Designing an antibody Fv against cold-shock protein

The target was cold-shock protein: MATGTVKWFNATKGFGFIQPDAGGADVFVHISAVERAGLRSLADGQKVSYEVEQDRRTGKSSAGNLQAI

The starting Fv, numbered sequentially along each chain (H: marks heavy, L: light, and target residues have no prefix), was: VH: QVQLQESGPGLVKPSETLSLTCSVSGGSVSGHSLTWIRQPPGKGLEWVGYIFNKRRRNYNPSLKSRITISVAPSKNHFSLELTSMTAADTAVYYCARDNYEDESGSYYWGQGTLVTVSS VL: DIVMTQSPVSLPVTPGEPASISCNSSQSLLHSGGVNSLDWYLQKPGQSPKLMIYLASNRDFGVPDRFSGSGSGTDFTLKISRVEAEDVGVYYCMQDKNGTMTFGPGTRVDIK

Structure prediction before any mutation:
């Protein structure tokens, strides 16, 4: 489990990025992960906890199991 | 390869409702943001609104009361209804689907369909 | 509501010469994470709009390096270092920061 701050999120594009608290590369987040978490949206600067997941088809990493913190 | 195609009437009478359908092939409507944009002849692009699944939507405030955007996942379509049409609604109507996998925020766009409002 | 403006409205250019297009927003497009939600589109005659520049300064895949974007906050610029005939069309800036999508009024680039 990791924590970070929403860098930006765009519902019309269907994705955004989380800046990890631990540093390193920004973490992609898809709007479906926001939906699964029961969140209406993500705001700039919102603190979240998440797990880094890997899309089996593409090999790309993304945030899952989101929670507002 | 994802492709979008608008379909519907090219001519609508004043006060009637426009109904357009966007057919998606080579990809899915499910799990994507689905958008309508229009362009009056010789003028700029105007966002109409978007939908993500059944519940997340946002519409252009100047049109909001007249817009319904809906999704038919079983047919891989999404639709626009715009009520109380006037001459000001004459435009080329584009549908678009997000391409979030690209991470650039590009969209797949349809070719556009001209809708003329004429008495 | 975020209002987008562009200048000039029309920009006749001689092939091989530079072109510069300005875009202004009524509110800052800068996110707290340091990213600007400002994209540039080109619409060639008879075609759908095509993304050229995203997040103010990043070229989309396949966009020639003669195109560059700059700016932050409320003021943004698209530059073409040497205009080619294929660059003719209408350029739109677009913001989508707050869950809406607003296009600028467009700048027509023509060969004179």
């Amino acid at each position: 489990m990791a924590t970070g701050t929403v860098k930006w999120f765009n519902a019309t594009k269907g994705f955004g990025f989380i800046q990890p608290d631990a540093g390193g590369a920004d973490v992609f987040v898809h709007i479906s992960a926001v939906e699964r978490a029961g969140l209406r949206s993500l705001a700039d600067g919102q603190k979240v906890s998440y797990e880094v997941e890997q899309d089996r088809r593409t090999g790309k990493s993304s945030a899952g199991n989101l929670q507002a913190i | 390869q994802v492709q979008l195609q608008e379909s519907g009437p090219g001519l609508v009478k004043p006060s009637e409702t426009l109904s357009l359908t966007c057919s998606v092939s080579g990809g899915s409507v499910s799990g994507h943001s689905l958008t309508w944009i229009r362009q009056p002849p010789g003028k700029g692009l105007e966002w109409v609104g978007y939908i993500f699944n059944k519940r997340r939507r946002n519409y252009n405030p100047s049109l909001k009361s007249r817009i319904t955007i809906s999704v038919a996942p079983s047919k891989n379509h999404f639709s626009l209804e715009l009520t109380s049409m006037t001459a000001a609604d004459t435009a080329v109507y584009y549908c678009a689907r997000d391409n979030y996998e690209d991470e650039s925020g590009s969209y797949y766009w349809g070719q556009g369909t001209l809708v003329t409002v004429s008495s | 509501d975020i209002v987008m403006t562009q200048s000039p409205v029309s920009l006749p250019v001689t092939p091989g010469e530079p072109a510069s297009i300005s875009c202004n927003s009524s509110q800052s497009l800068l996110h707290s994470g340091g990213v600007n939600s400002l994209d540039w589109y080109l619409q060639k005659p008879g075609q759908s709009p095509k993304l050229m520049i995203y997040l103010a300064s990043n070229r989309d895949f396949g966009v020639p390096d003669r195109f560059s974007g700059s700016g932050s906050g409320t003021d943004f610029t698209l530059k073409i270092s040497r205009v080619e005939a294929e660059d003719v069309g209408v350029y739109y800036c677009m913001q989508d920061k707050n869950g809406t999508m607003t296009f600028g009024p467009g700048t027509r680039v023509d060969i004179k």

All structures and outcomes here were computed from models of the interface, not measured.

The H:p.Arg56Lys + H:p.Glu101Ser variant showed poorer predicted binding than the start, which remained the working design. In CDR-H2, H:Arg56 had lain against Ile31, Glu35 and Arg40 and hydrogen-bonded to the Leu39 and Arg40 backbones. Lysine kept only the Leu39 bond, suggesting that charge alone was insufficient. H:101 was peripheral with either side chain.

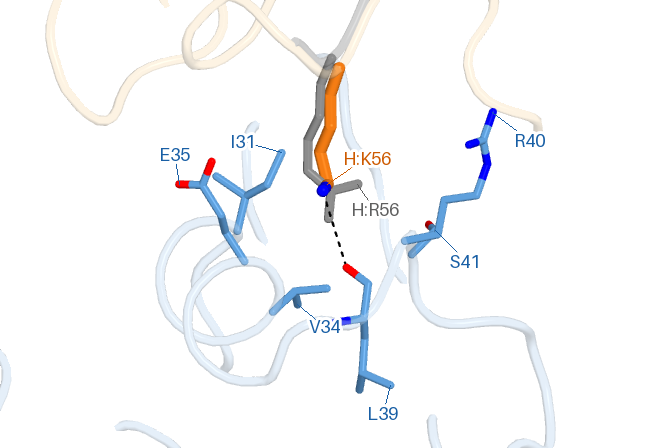
H:p.Arg56Lys is shown near Ile31, Glu35, Leu39 and Arg40, with the old side chain gray, the new orange and the target blue. These views use one predicted model apiece and draw its polar contacts as dashes; only those that persist from model to model count as bonds in the text.

With H:p.Gly105Ala + L:p.His31Arg included, the binder was predicted to fall far short of the working design. H:Gly105 in CDR-H3 had grazed Lys13 and Phe15, while L:His31 in CDR-L1 had met Trp8 and Asp44. No reliable complex emerged, so contacts could not explain the result, though the loop may have needed glycine's flexibility.

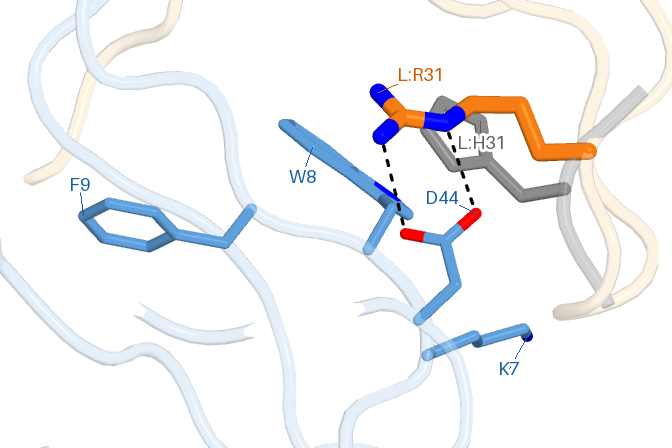
L:p.His31Arg is shown beside Lys7, Trp8, Phe9 and Asp44.

For H:p.Arg56Leu + H:p.Tyr100Lys, the prediction was a probable impairment. H:Leu56 kept arginine's packing partners but could not make its hydrogen bonds. In CDR-H3, H:Tyr100 had rested on Phe15 and His30, whereas lysine reached only His30, probably a poorer match for that aromatic surface.

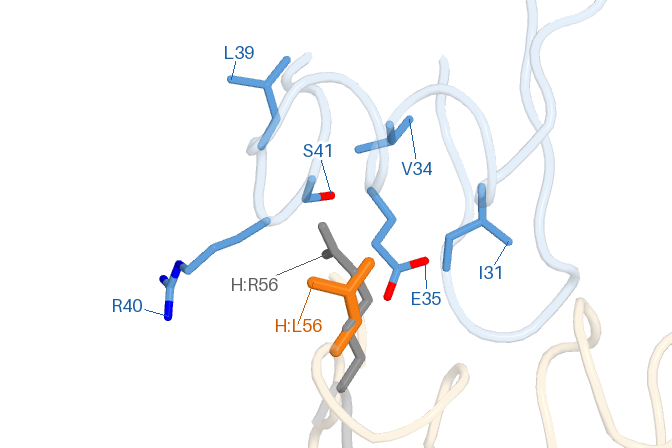
H:p.Arg56Leu is shown among Ile31, Glu35 and Arg40.

In the H:p.Tyr107Asn + L:p.Asp39Ala variant, the modelled interaction was greatly weakened, with no dependable binding geometry. H:Tyr107 in CDR-H3 had hydrogen-bonded to Thr12 and leaned on Thr12 and Lys13, while L:Asp39 in CDR-L1 had formed a salt bridge with Lys13. Changing both plausibly left this target loop undersupported.

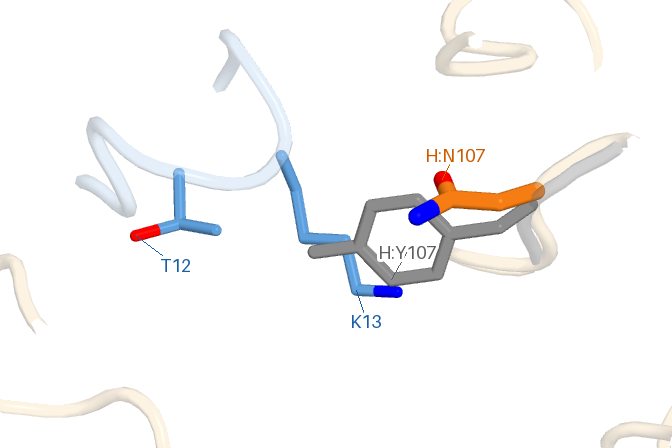
H:p.Tyr107Asn is shown with Thr12 and Lys13.

The complex bearing H:p.Glu103Tyr + L:p.His31Arg was predicted to be far tighter, and this became the working design. In CDR-H3, H:103 traded a salt bridge with Lys60 for aromatic contact with Phe17, keeping Phe28. L:Arg31 still lay against Trp8, but now formed a salt bridge with Asp44 and a hydrogen bond to the Phe9 backbone. Either mutation could have driven the gain. Since L:Arg31 was accommodated here, H:Ala105 became the likelier cause of the earlier loss.

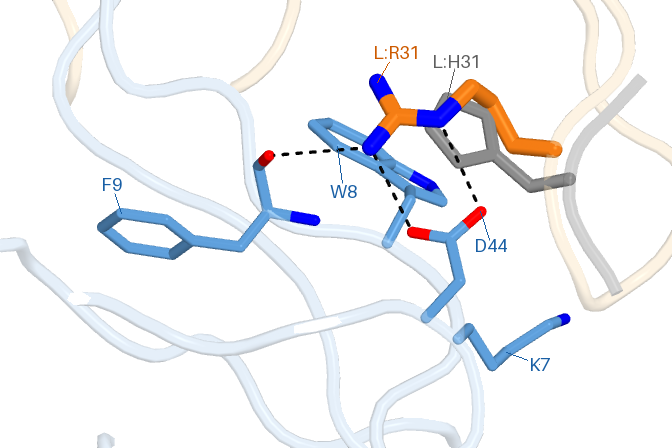
L:p.His31Arg is shown near Trp8, Phe9 and Asp44.

The H:p.Asn53Ser + H:p.Arg56Phe variant showed better predicted binding and was carried forward. H:Ser53 in CDR-H2 preserved asparagine's hydrogen bond to Glu35. H:Phe56 gave up arginine's backbone bonds and its salt bridge with Glu35, but spread across Ile31, Val34 and Glu35 in the helix, along with Phe9, Arg40 and Ser41. Broader packing may have offset the polar losses.

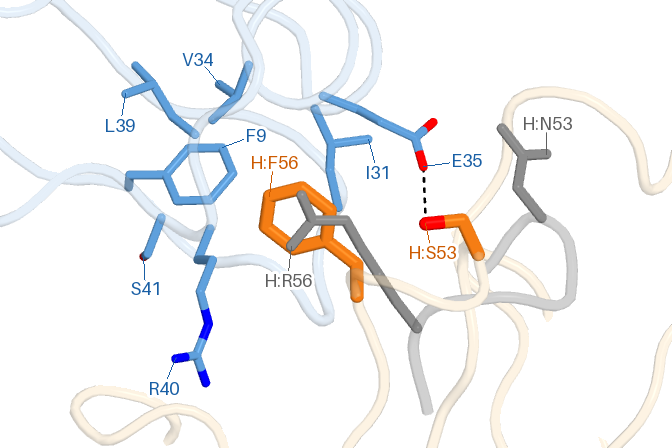
H:p.Asn53Ser + H:p.Arg56Phe is shown with Ile31, Val34, Glu35 and Arg40.

With H:p.Asp98Asn + H:p.Tyr103Phe included, the binder was expected to track the working design closely, and neither mutation was kept. H:Asn98 in CDR-H3 stayed against Lys13 and added a bond to its backbone. H:Phe103 retained Phe17 and Phe28 while losing tyrosine's contact with Lys60, suggesting that the hydroxyl mattered little.

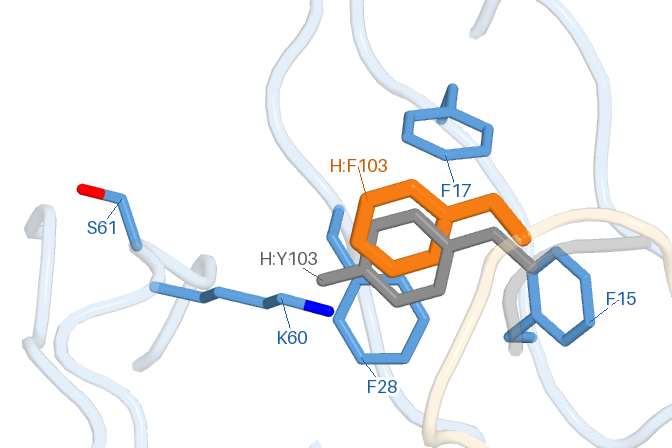
H:p.Tyr103Phe is shown among Phe17, Phe28 and Lys60.

For H:p.Ser33Ile + H:p.Asp98Ala, the prediction was a probable improvement, and both entered the working design. In CDR-H1, serine had bonded to the Ala11 backbone and touched Thr12; isoleucine instead covered Thr12, Lys13 and Gly14. H:Ala98 largely withdrew from Lys13, while H:Tyr100 gained a bond to that residue's backbone and L:Asp96 gained one to Thr12. Together, the mutations perhaps seated this loop more snugly.

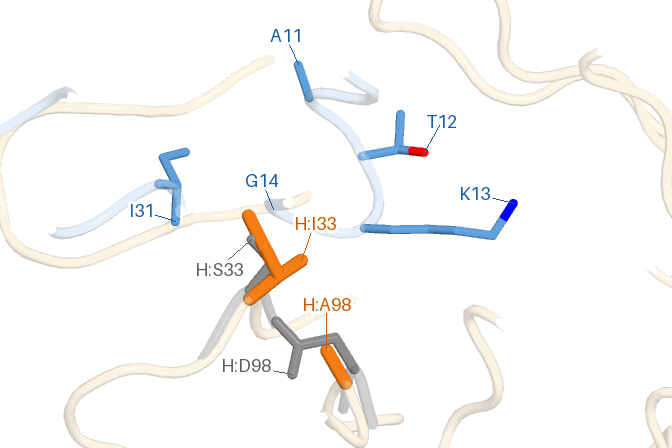
H:p.Ser33Ile + H:p.Asp98Ala is shown with Ala11, Thr12, Lys13 and Gly14.

In the H:p.Ile33Asp + H:p.Ser53Gly variant, the computed interaction was severely weakened, and the binder could not be placed with confidence. Aspartate put a charge where isoleucine had covered the target loop, and glycine removed the hydroxyl that bonded to Glu35. Either change could have been costly.

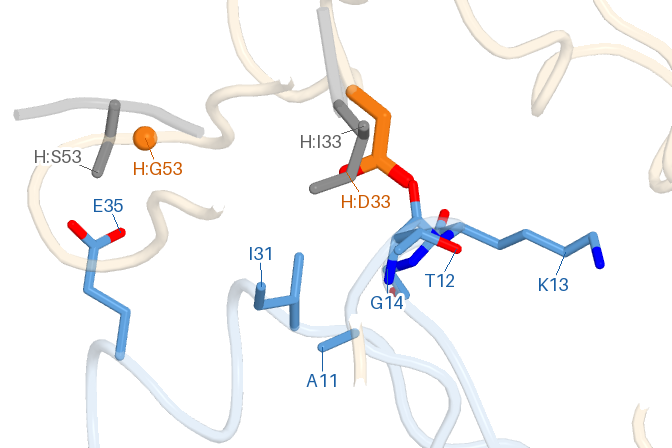
H:p.Ile33Asp + H:p.Ser53Gly is overlaid on the earlier design's pose, near Thr12, Lys13 and Glu35.

The complex bearing H:p.Arg55Asn + H:p.Ser104Asp was predicted to be about as tight as before, so the working design stood. H:Arg55 in CDR-H2 had bonded to the Glu35 backbone, and H:Ser104 in CDR-H3 had brushed Lys13. Neither replacement made a lasting contact, suggesting that both interactions were dispensable.

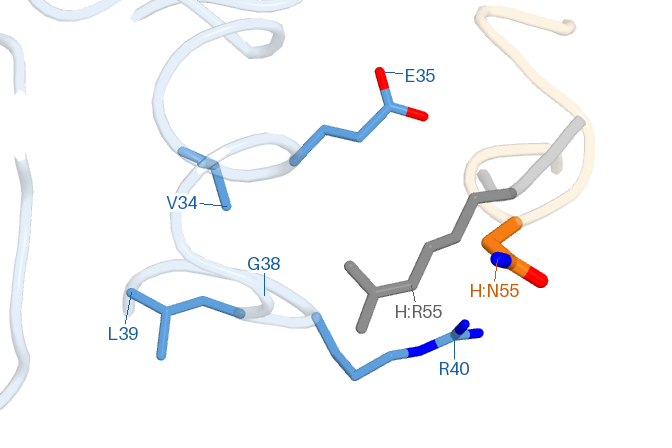
H:p.Arg55Asn is shown near Val34, Glu35 and Gly38.

The H:p.Arg55Gly + L:p.Leu55Asn variant showed essentially unchanged predicted binding and was not adopted. The bond from H:Arg55 to Glu35 again vanished without evident cost. In CDR-L2, leucine and asparagine alike only skimmed Trp8.

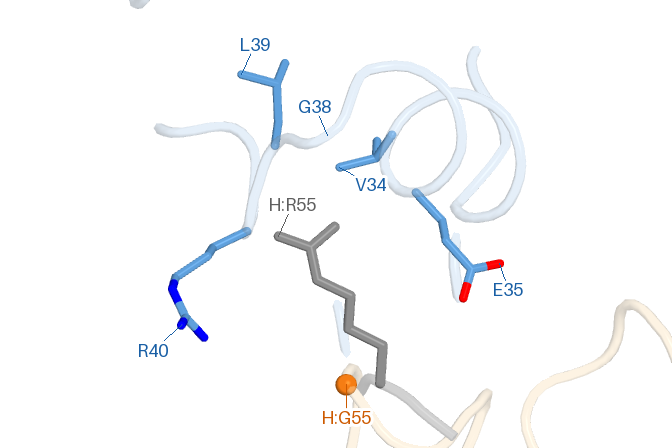
H:p.Arg55Gly is shown near Glu35, Gly38 and Leu39.

With H:p.Tyr100Asn + L:p.Arg31Phe included, the binder was expected to underperform the working design. H:Asn100 hydrogen-bonded to His30 but lost Phe15 and the Lys13 backbone. L:Phe31 still lay against Trp8 and Asp44, without arginine's salt bridge or its bond to Phe9. New hydrogen bonds from neighbouring light-chain residues apparently did not compensate.

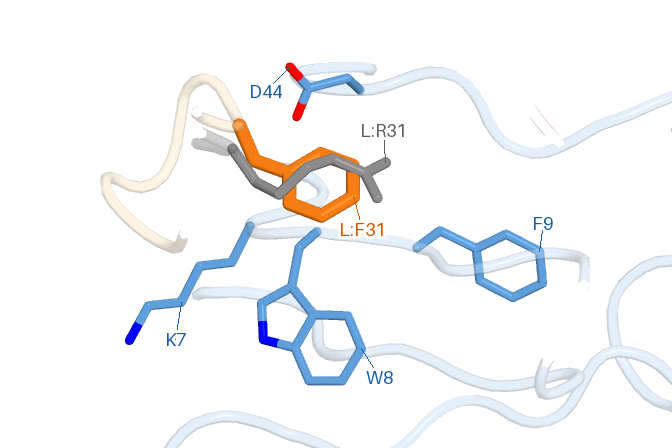
L:p.Arg31Phe is shown beside Trp8, Phe9 and Asp44.

For H:p.Tyr50Gln + H:p.Gly105Arg, the prediction was a large impairment. H:Tyr50 in CDR-H2 had covered Ala11 and Thr12; glutamine lost Ala11, although it bonded to the Thr12 backbone. H:Arg105 found no stable partner, and H:Ile33 and H:Tyr107 lost contacts with Thr12. This fitted a need for glycine at H:105, but losing the ring could also have contributed.

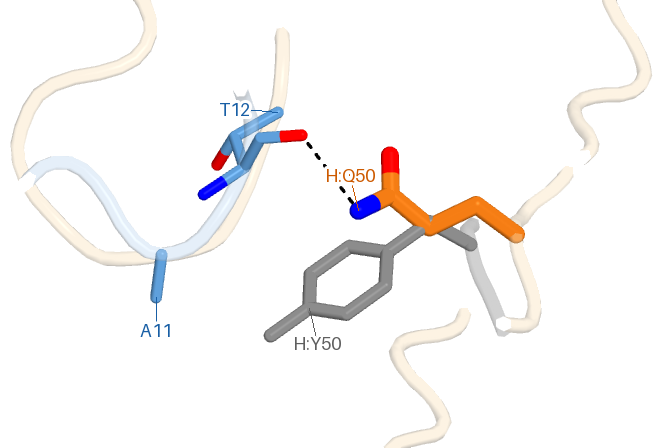
H:p.Tyr50Gln is shown with Ala11 and Thr12.

In the H:p.Phe56Arg + H:p.Tyr103Glu variant, the modelled interaction was preserved, and these reversions were not kept. H:Arg56 lost Val34 but recovered the Glu35 salt bridge and the bonds to the Leu39 and Arg40 backbones. H:Glu103 touched Phe17 but not Phe28. The earlier gains may therefore have owed more to L:Arg31 and H:Ser53, although neither was tested alone.

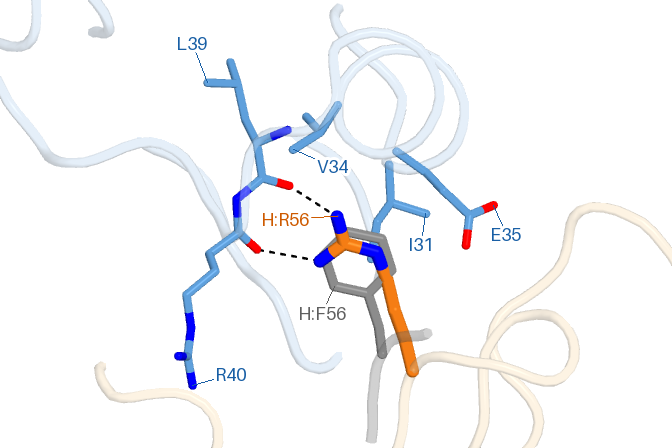
H:p.Phe56Arg is shown among Val34, Glu35, Leu39 and Arg40.

The complex bearing H:p.Ser53Leu + H:p.Tyr100Phe was predicted to be far looser. H:Leu53 set a nonpolar group against Glu35 in place of a hydrogen bond. H:Phe100 kept His30, but shifted from Phe15 to Phe28 and lost the Lys13 backbone bond. One or both hydroxyls probably mattered, and leucine's bulk may also have disturbed CDR-H2, where H:Phe52 lost His30 and H:Phe56 lost Ile31.

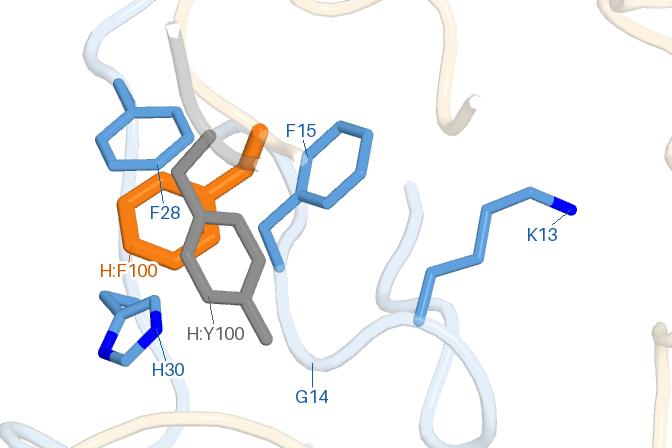
H:p.Tyr100Phe is shown with Lys13, Phe15, Phe28 and His30.

With H:p.Tyr107Asn + L:p.Asp96Gln included, the binder was predicted to trail the working design by a wide margin, and no trustworthy complex was obtained. L:Asp96 in CDR-L3 had hydrogen-bonded to Asn10 and Thr12 and paired with the charge of Lys13, which neutral glutamine could not balance. H:Tyr107 had bonded to the Thr12 backbone. Both variants containing H:Asn107 also removed an acidic partner of Lys13, so the causes could not be separated.

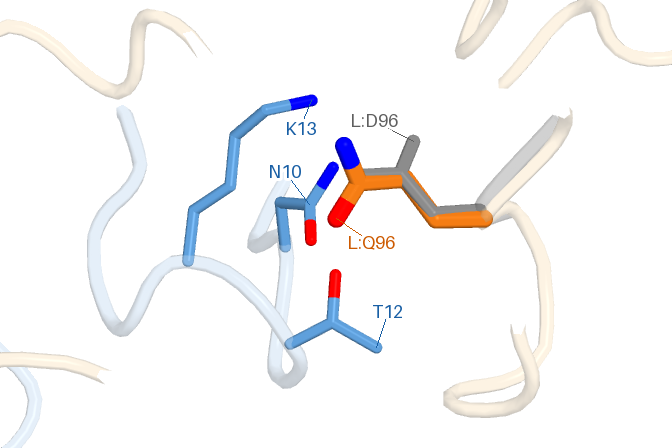
L:p.Asp96Gln is overlaid on the earlier design's pose, beside Asn10, Thr12 and Lys13.

The best design overall carried H:p.Ser33Ile + H:p.Asn53Ser + H:p.Arg56Phe + H:p.Asp98Ala + H:p.Glu103Tyr + L:p.His31Arg. It was predicted to bind far better than the start, through a confidently modelled interface.

Its sequence was: VH: QVQLQESGPGLVKPSETLSLTCSVSGGSVSGHILTWIRQPPGKGLEWVGYIFSKRFRNYNPSLKSRITISVAPSKNHFSLELTSMTAADTAVYYCARANYEDYSGSYYWGQGTLVTVSS VL: DIVMTQSPVSLPVTPGEPASISCNSSQSLLRSGGVNSLDWYLQKPGQSPKLMIYLASNRDFGVPDRFSGSGSGTDFTLKISRVEAEDVGVYYCMQDKNGTMTFGPGTRVDIK

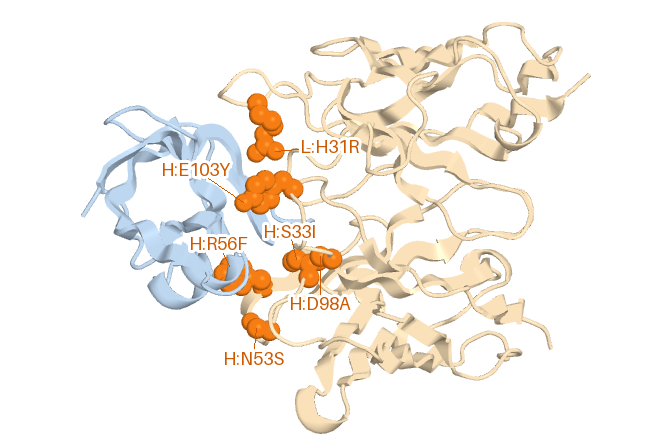
The final complex is shown with the target pale blue, the binder pale orange and side chains differing from the start as orange spheres.

The predictions favored a binder that enclosed the target loop around Thr12 and Lys13, although paired mutations left each position's role an inference. Acidic L:Asp39 and L:Asp96 met Lys13, nonpolar H:Ile33 and aromatic H:Tyr50 covered the loop, and H:Tyr107 bonded to its backbone, with a small alanine at H:98. Tyrosine at H:100 linked that loop to Phe15 and His30, while arginine at L:31 suited Trp8 and Asp44.

Along the helix, the models favored a small hydrogen-bonding residue at H:53 and broad contact from phenylalanine or arginine at H:56, alongside H:Phe52. An aromatic at H:103 fitted Phe17 and Phe28 but appeared optional, and H:55, H:104 and L:55 tolerated change. The predictions argued against removing the acidic partners of Lys13, replacing H:Gly105 or the tyrosines at H:50, H:100 and H:107, placing an acid at H:33, or giving up the hydrogen bond from H:53 to Glu35.